# Side-chain substitutions in a minibinder against a bacterial monooxygenase

The target is a bacterial antibiotic biosynthesis monooxygenase: MPEPLLTVVAELNAAPGKESELRDALLALIAPTRVEDGCVQYDLHESTDTPGQFVFYENWTSRDHLDRHLASPHLEAVKPRFGELLAAPPRILTYTRIG

The starting design is a 67-residue minibinder: SEPSPQELAAEFMRIYKKAVEKASPEEKERLERILADFYRGYLIQGKVPEEELEELREFAEALKKAQ

Predicted structure:
């Protein structure tokens, strides 16, 4: 029986005036992330009510794969820009599906 | 009474953004390295790395005194 996926909801909200720049930076993460080992799903969503508020909805085969993703070159390249691009620190929540 | 990890991360960002406003290019490079190290720990562990927060506080204070 395969192990349950690790589900991730990551919230990122743009600093005022940085909505388009953050959107582009987050979109650029999609293709390199989707080819990573253990990436089952990696989808970016923008709030319908508030442009510049984003959610990644993700599923990973294990916590170890998620940790490797968070240390990946494409993630490391964007982290120095978080000071400029984000209004607040990202909020990362993890879940195990139970139904 | 203890600040949450999110509250400490927000304090980190407030100090960072204030320090970077007037930093020289060399000072900005160091601030960006501290920021990257902070997020490397924060995103993986869900906790504020205390060493990076303290490094930021000390460096930001030193920049204020030099200005």
């Amino acid at each position: 029986m395969p192990e349950p996926l690790l589900t991730v909801v990551a919230e990122l909200n743009a600093a005022p005036g940085k909505e388009s720049e953050l959107r582009d930076a987050l979109l650029a993460l999609i293709a390199p992330t989707r080819v990573e080992d253990g990436c089952v799903q990696y989808d970016l969503h923008e709030s319908t009510d508030t442009p510049g508020q984003f959610v990644f909805y993700e599923n990973w085969t294990s916590r170890d794969h998620l940790d490797r993703h968070l240390a990946s070159p494409h993630l490391e390249a964007v982290k120095p820009r978080f000071g400029e691009l984000l209004a607040a620190p990202p909020r990362i929540l993890t879940y195990t599906r139970i139904g | 009474s203890e600040p949450s990890p999110q509250e400490l991360a927000a304090e980190f960002m407030r100090i960072y953004k204030k320090a970077v406003e007037k930093a020289s290019p060399e000072e900005k490079e160091r601030l960006e390295r501290i920021l990257a190290d902070f997020y490397r720990g924060y995103l993986i562990q869900g906790k504020v790395p205390e060493e990076e927060l303290e490094e930021l506080r000390e460096f930001a204070e030193a920049l204020k005194k030099a200005q």

The site combines helical target residues, including L70, E76, K79, P80, F82 and G83, with a loop running from L86 to P90 and the strand residue I92. It is largely nonpolar, with charges supplied by residues such as R63, E76 and K79. The binder presents A9, M13, Y16 and K17 from helix 1, then L35, Y39, R40 and L43 from helix 2, and I44 from the following loop.

All structures and binding outcomes here are computed rather than measured. Each trial is made on the baseline, meaning the best design so far, and compared with it.

## Trial 1: R40Y

R40Y decreases predicted affinity. Binder R40 forms a salt bridge with target E76, though it also lies near the like-charged target K79. Tyrosine removes both attraction and repulsion, and the variant cannot be placed reliably on the target. The salt bridge may be the more important of the two.

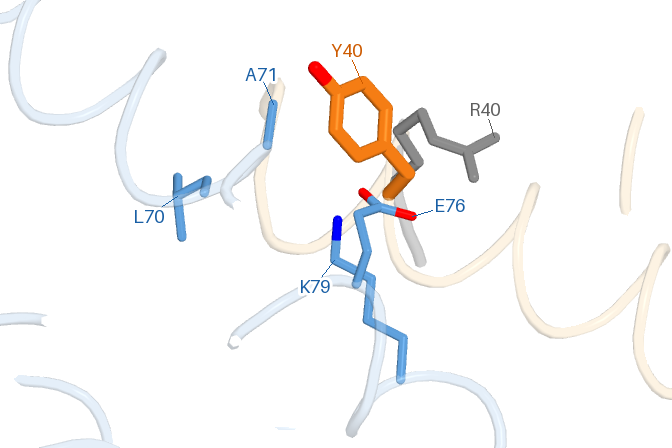
R40Y laid onto the baseline pose, with the old side chain gray, the new one orange, and target L70, E76 and K79 blue. Each close-up shows one of several predicted models, with close polar atoms joined by dashes; the description keeps to bonds found in a majority of the models.

## Trial 2: I44V

With I44V, the modelled interaction gets weaker. Binder I44 touches target L70 and hydrogen-bonds through its backbone to target R63. Valine is one carbon smaller and may reach the leucine less well, but the predicted complex is too uncertain to confirm this.

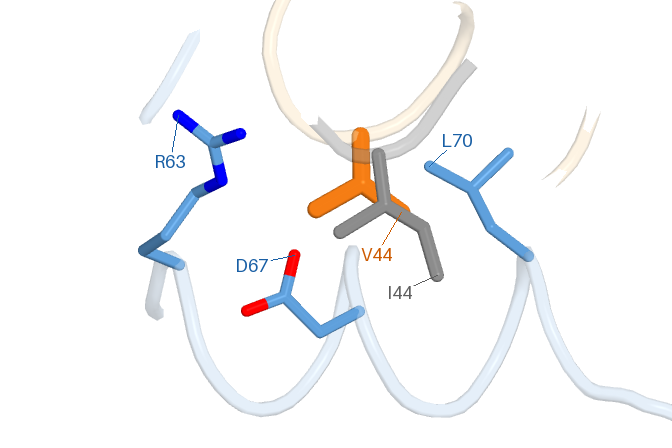
I44V beside target R63, D67 and L70.

## Trial 3: M13Y

M13Y underperforms in silico. Binder M13 rests against target G83 and P89, while the tyrosine variant has no dependable binding geometry. A flexible methionine can plausibly follow this surface more closely than a rigid ring.

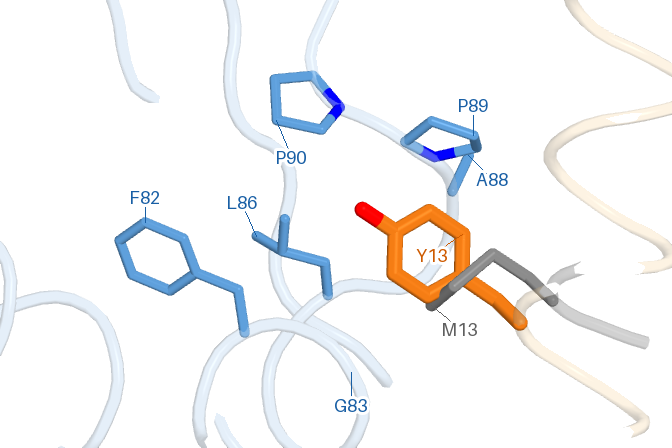
M13Y with target G83, L86, A88 and P89.

## Trial 4: R40H

Computed binding goes down with R40H. Histidine is shorter than arginine and mostly uncharged at neutral pH, making it a poor salt-bridge partner for target E76. Its contacts are unresolved, but both replacements at this position suggest a need for a long, positive side chain.

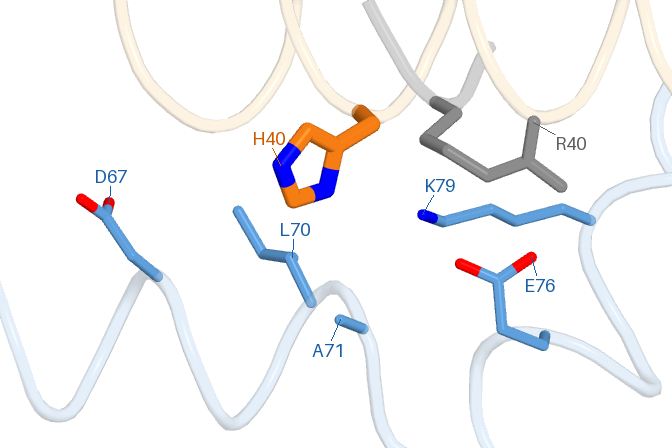
R40H among target L70, A71, E76 and K79.

## Trial 5: A9L

The modelled interface deteriorates with A9L. Binder A9 meets target P89 using only a methyl group. Leucine may be too large for that gap, although the prediction offers no trustworthy arrangement in which to check.

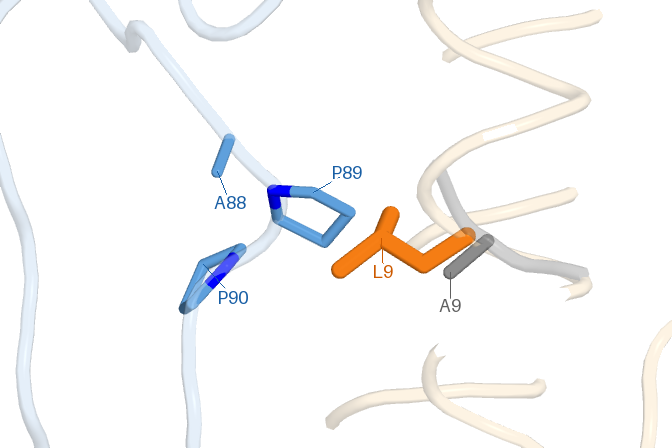
A9L overlaid on the baseline pose, near target A88, P89 and P90.

## Trial 6: L43Y

L43Y weakens the modelled interaction. Binder L43 lies against target P90 and I92, a nonpolar patch. Tyrosine brings a broad ring and a polar hydroxyl, either of which could fit badly, and the variant's placement is uncertain.

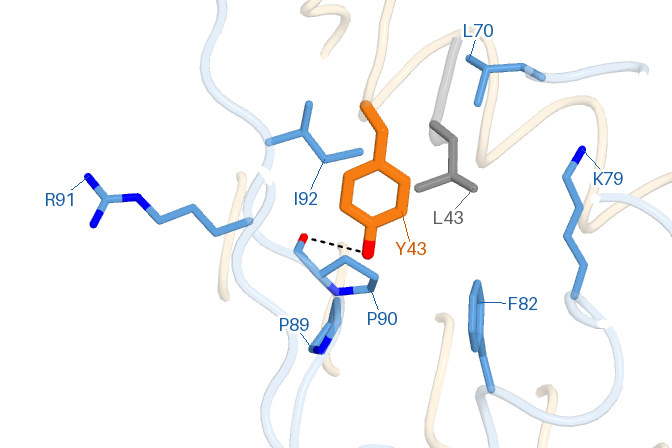
L43Y with target L70, F82, P90 and I92.

## Trial 7: L43V

Predicted affinity also decreases with L43V, and no reliable complex emerges. Valine may fall short of target P90 and I92. It also branches at the beta carbon, next to the backbone, which generally suits a helix less well than leucine's more distant branch.

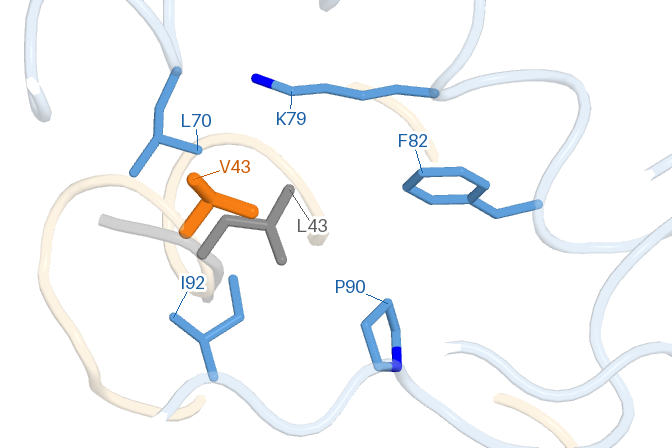
L43V superimposed on the baseline pose, facing target F82, P90 and I92.

## Trial 8: A36D

A36D lowers computed binding. Binder A36 only grazes target K79 and P80. Aspartate could in principle pair with the lysine, but there is no credible pose to support that. The cost of partly burying a charge beside the proline is one possible explanation.

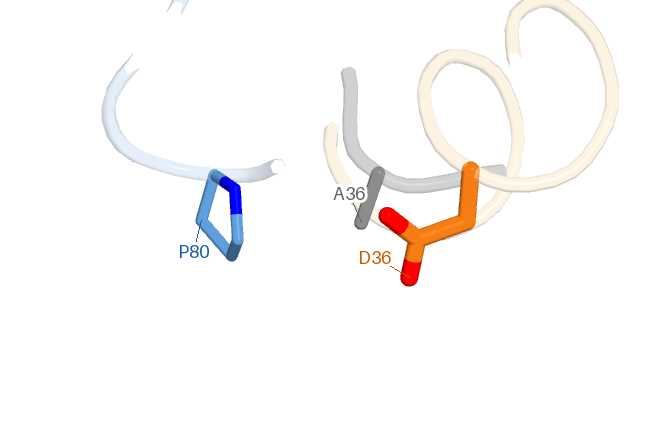
A36D next to target P80.

## Trial 9: L43F

In silico, L43F underperforms the baseline. Leucine's contacts with target P90 and I92 again give way to an uncertain placement. Because phenylalanine lacks tyrosine's hydroxyl and still loses, shape seems to matter here beyond polarity alone.

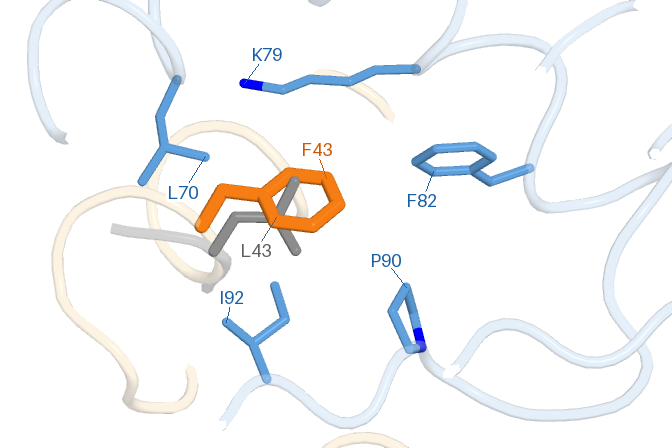
L43F amid target L70, F82, P90 and I92.

## Trial 10: L35W

The modelled interaction gets weaker with L35W. Binder L35 sits against target P80, and the much larger tryptophan may hold helix 2 away from the surface. This remains an inference, since the prediction does not settle on a binding mode.

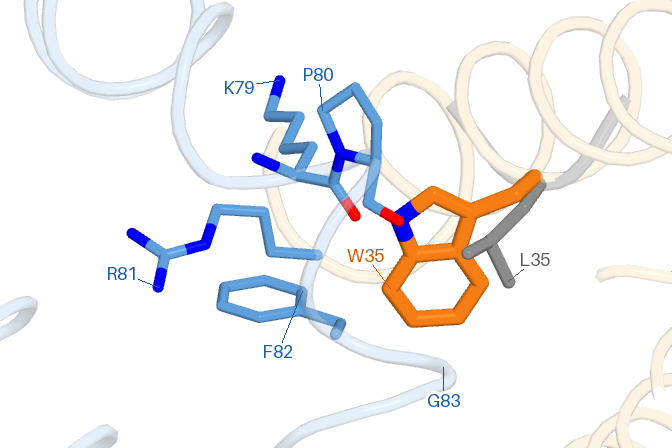
L35W laid onto the baseline pose, beside target K79, P80, F82 and G83.

## Trial 11: K17M

K17M brings predicted affinity down. Binder K17 donates a hydrogen bond to the backbone of target L86, which methionine's side chain cannot do. Losing that bond is a likely cause, though the variant's contacts cannot be assigned reliably. The starting design remains the baseline.

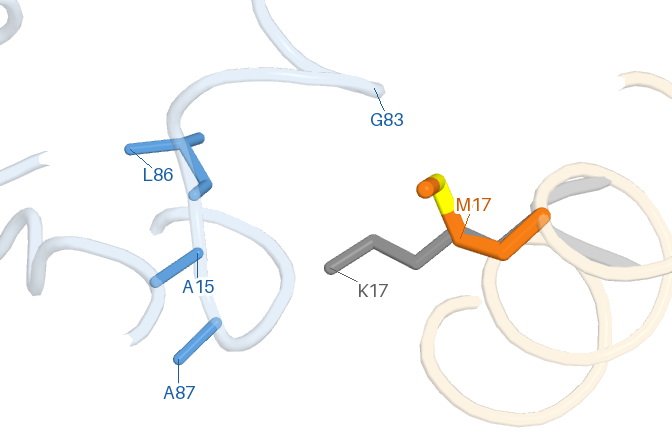
K17M overlaid on the baseline pose, with target G83, L86 and A87.

## Trial 12: Y39F

The modelled interface improves with Y39F, and this substitution is carried forward. Binder F39 keeps tyrosine's contacts with target K79, F82 and P90 and adds target P89. Helix 1 gains too: binder A10 reaches target P89, and binder M13 extends to target L86 and A88.

Only a hydroxyl has been removed. A buried hydroxyl without a hydrogen-bond partner is costly, so the plain ring may settle more comfortably into these largely nonpolar surroundings.

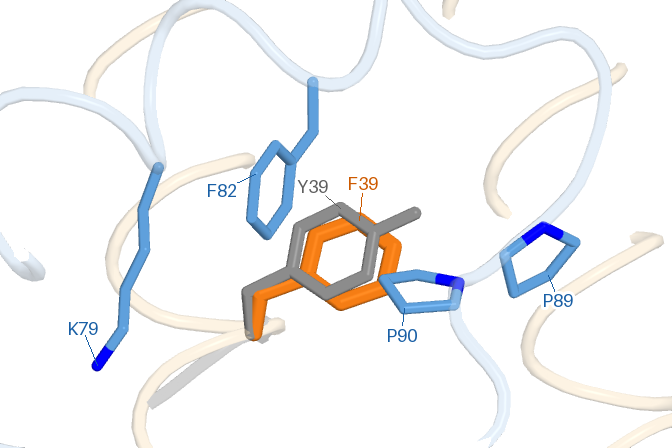
Y39F among target K79, F82, P89 and P90.

## Trial 13: E32R

On the Y39F baseline, E32R sends computed binding sharply down. Binder E32 merely brushes target P80, and the arginine variant cannot be positioned with confidence. The substitution reverses a charge, but the contacts do not explain so large a loss.

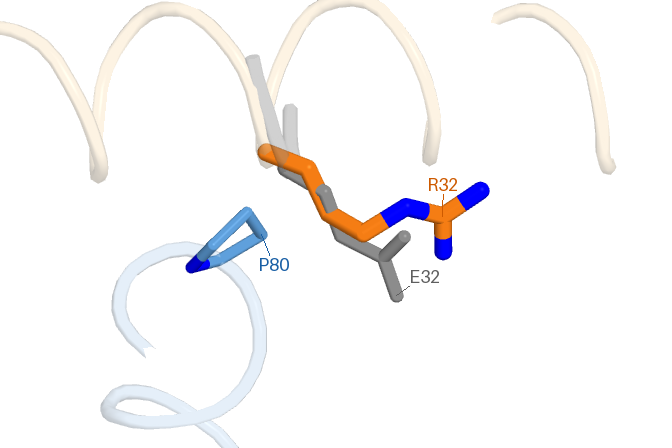
E32R near target P80.

## Trial 14: I44Y

Predicted affinity decreases with I44Y. Binder Y44 touches target D67, giving up isoleucine's contact with target L70 and its backbone hydrogen bond to target R63. Binder R40 also loses its packing against target E76. Binder Y42 gains contact with target P89 and a hydrogen bond to the backbone of target P90, but these apparently do not compensate.

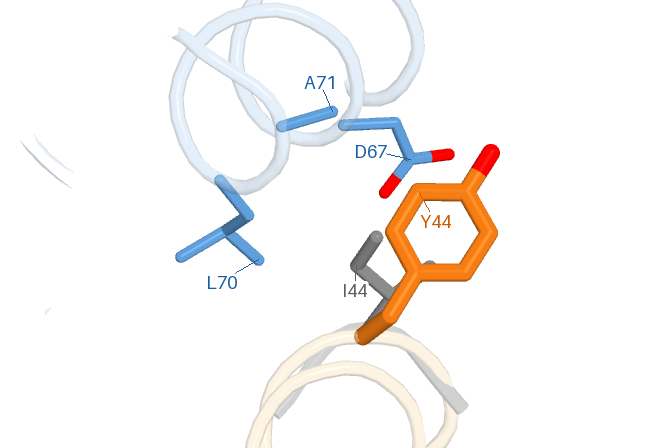
I44Y beside target D67, L70 and A71.

## Trial 15: L35A

L35A makes the modelled interaction far stronger, and Y39F/L35A becomes the baseline. Before the substitution, binder L35 contacts target P80, F82 and G83, whereas alanine only skims target K79 and P80. Binder E32 now rests on target P80, while binder Y42 meets target P89 and hydrogen-bonds to the backbone of target P90. In exchange, binder A10 and F39 lose target P89, and binder I44 loses target L70.

A small side chain may let helix 2 seat itself better, which would also fit the loss with tryptophan. A residue can make several contacts and still be too bulky for the interface as a whole.

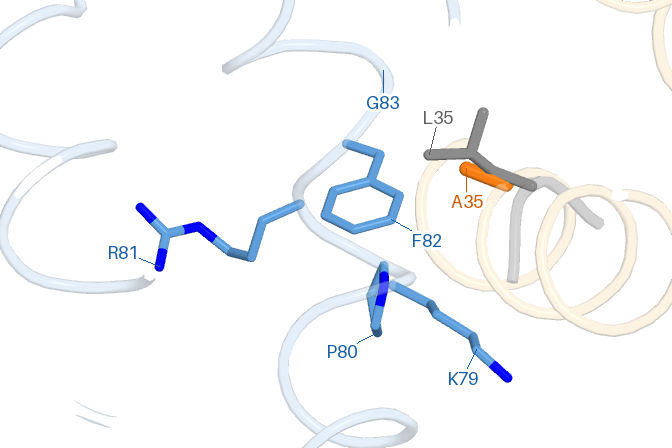
L35A facing target K79, P80, F82 and G83.

## Trial 16: L43I

With L43I, the modelled interface deteriorates greatly. Isoleucine keeps target P90 and I92 and adds target L70 and F82, while binder I44 regains target L70. However, binder E32 loses target P80, and binder Y42 loses both its packing and its hydrogen bond with target P90.

Moving the branch toward the backbone may shift the helix enough to disturb its other contacts. Together with the valine, phenylalanine and tyrosine results, this suggests a specific preference for leucine's shape.

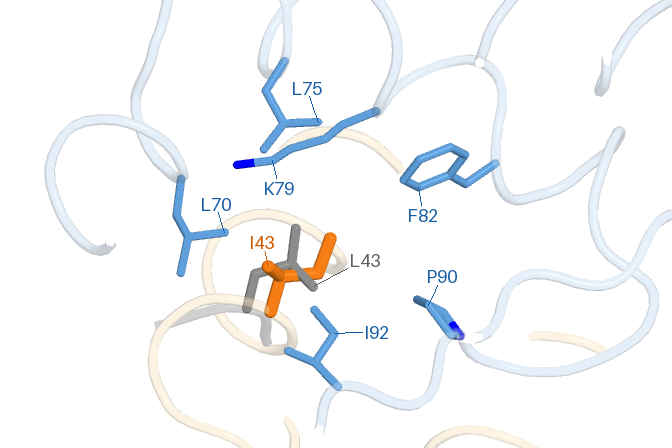
L43I with target L70, F82, P90 and I92.

## The final design

The best design carries L35A/Y39F and far outperforms the start in silico: SEPSPQELAAEFMRIYKKAVEKASPEEKERLERIAADFFRGYLIQGKVPEEELEELREFAEALKKAQ

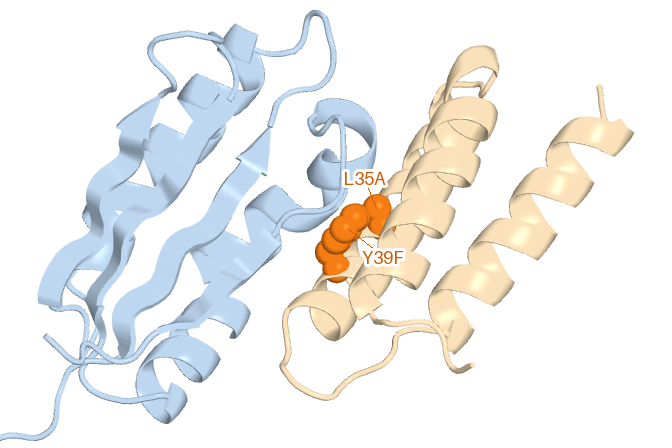
The whole final complex, with the target pale blue, the binder pale orange, and the substituted binder side chains A35 and F39 as orange spheres.

## What this target wants from a binder

The predictions favor a closely fitted nonpolar core. In the final interface, which is confidently predicted, binder F39 lies against target K79, F82 and P90, and binder L43 covers target P90 and I92. Position 39 does better with a ring lacking the hydroxyl, while position 43 prefers leucine to every aromatic or beta-branched alternative tried. The flexible binder M13 spans target G83, L86, A88 and P89. Alanine is favored at binder positions 9, 35 and 36, near target P89 and P80.

Polar contacts complete the modelled interface. Binder R40 pairs with target E76, and binder K17 hydrogen-bonds to the backbone of target G83 and L86, so long, positive side chains suit both positions. Binder Y42 bonds to the backbone of target P90 and binder Q45 to target R63, while binder Y16 and V20 touch target G83 and E84 respectively. These last four binder positions are untested by substitution.

The predictions disfavor extra bulk at binder positions 9, 13 and 35, aspartate at 36, replacing I44 with valine or tyrosine, and especially E32R and L43I. They favor a good fit across the whole interface, even when that leaves an individual side chain touching less of the target.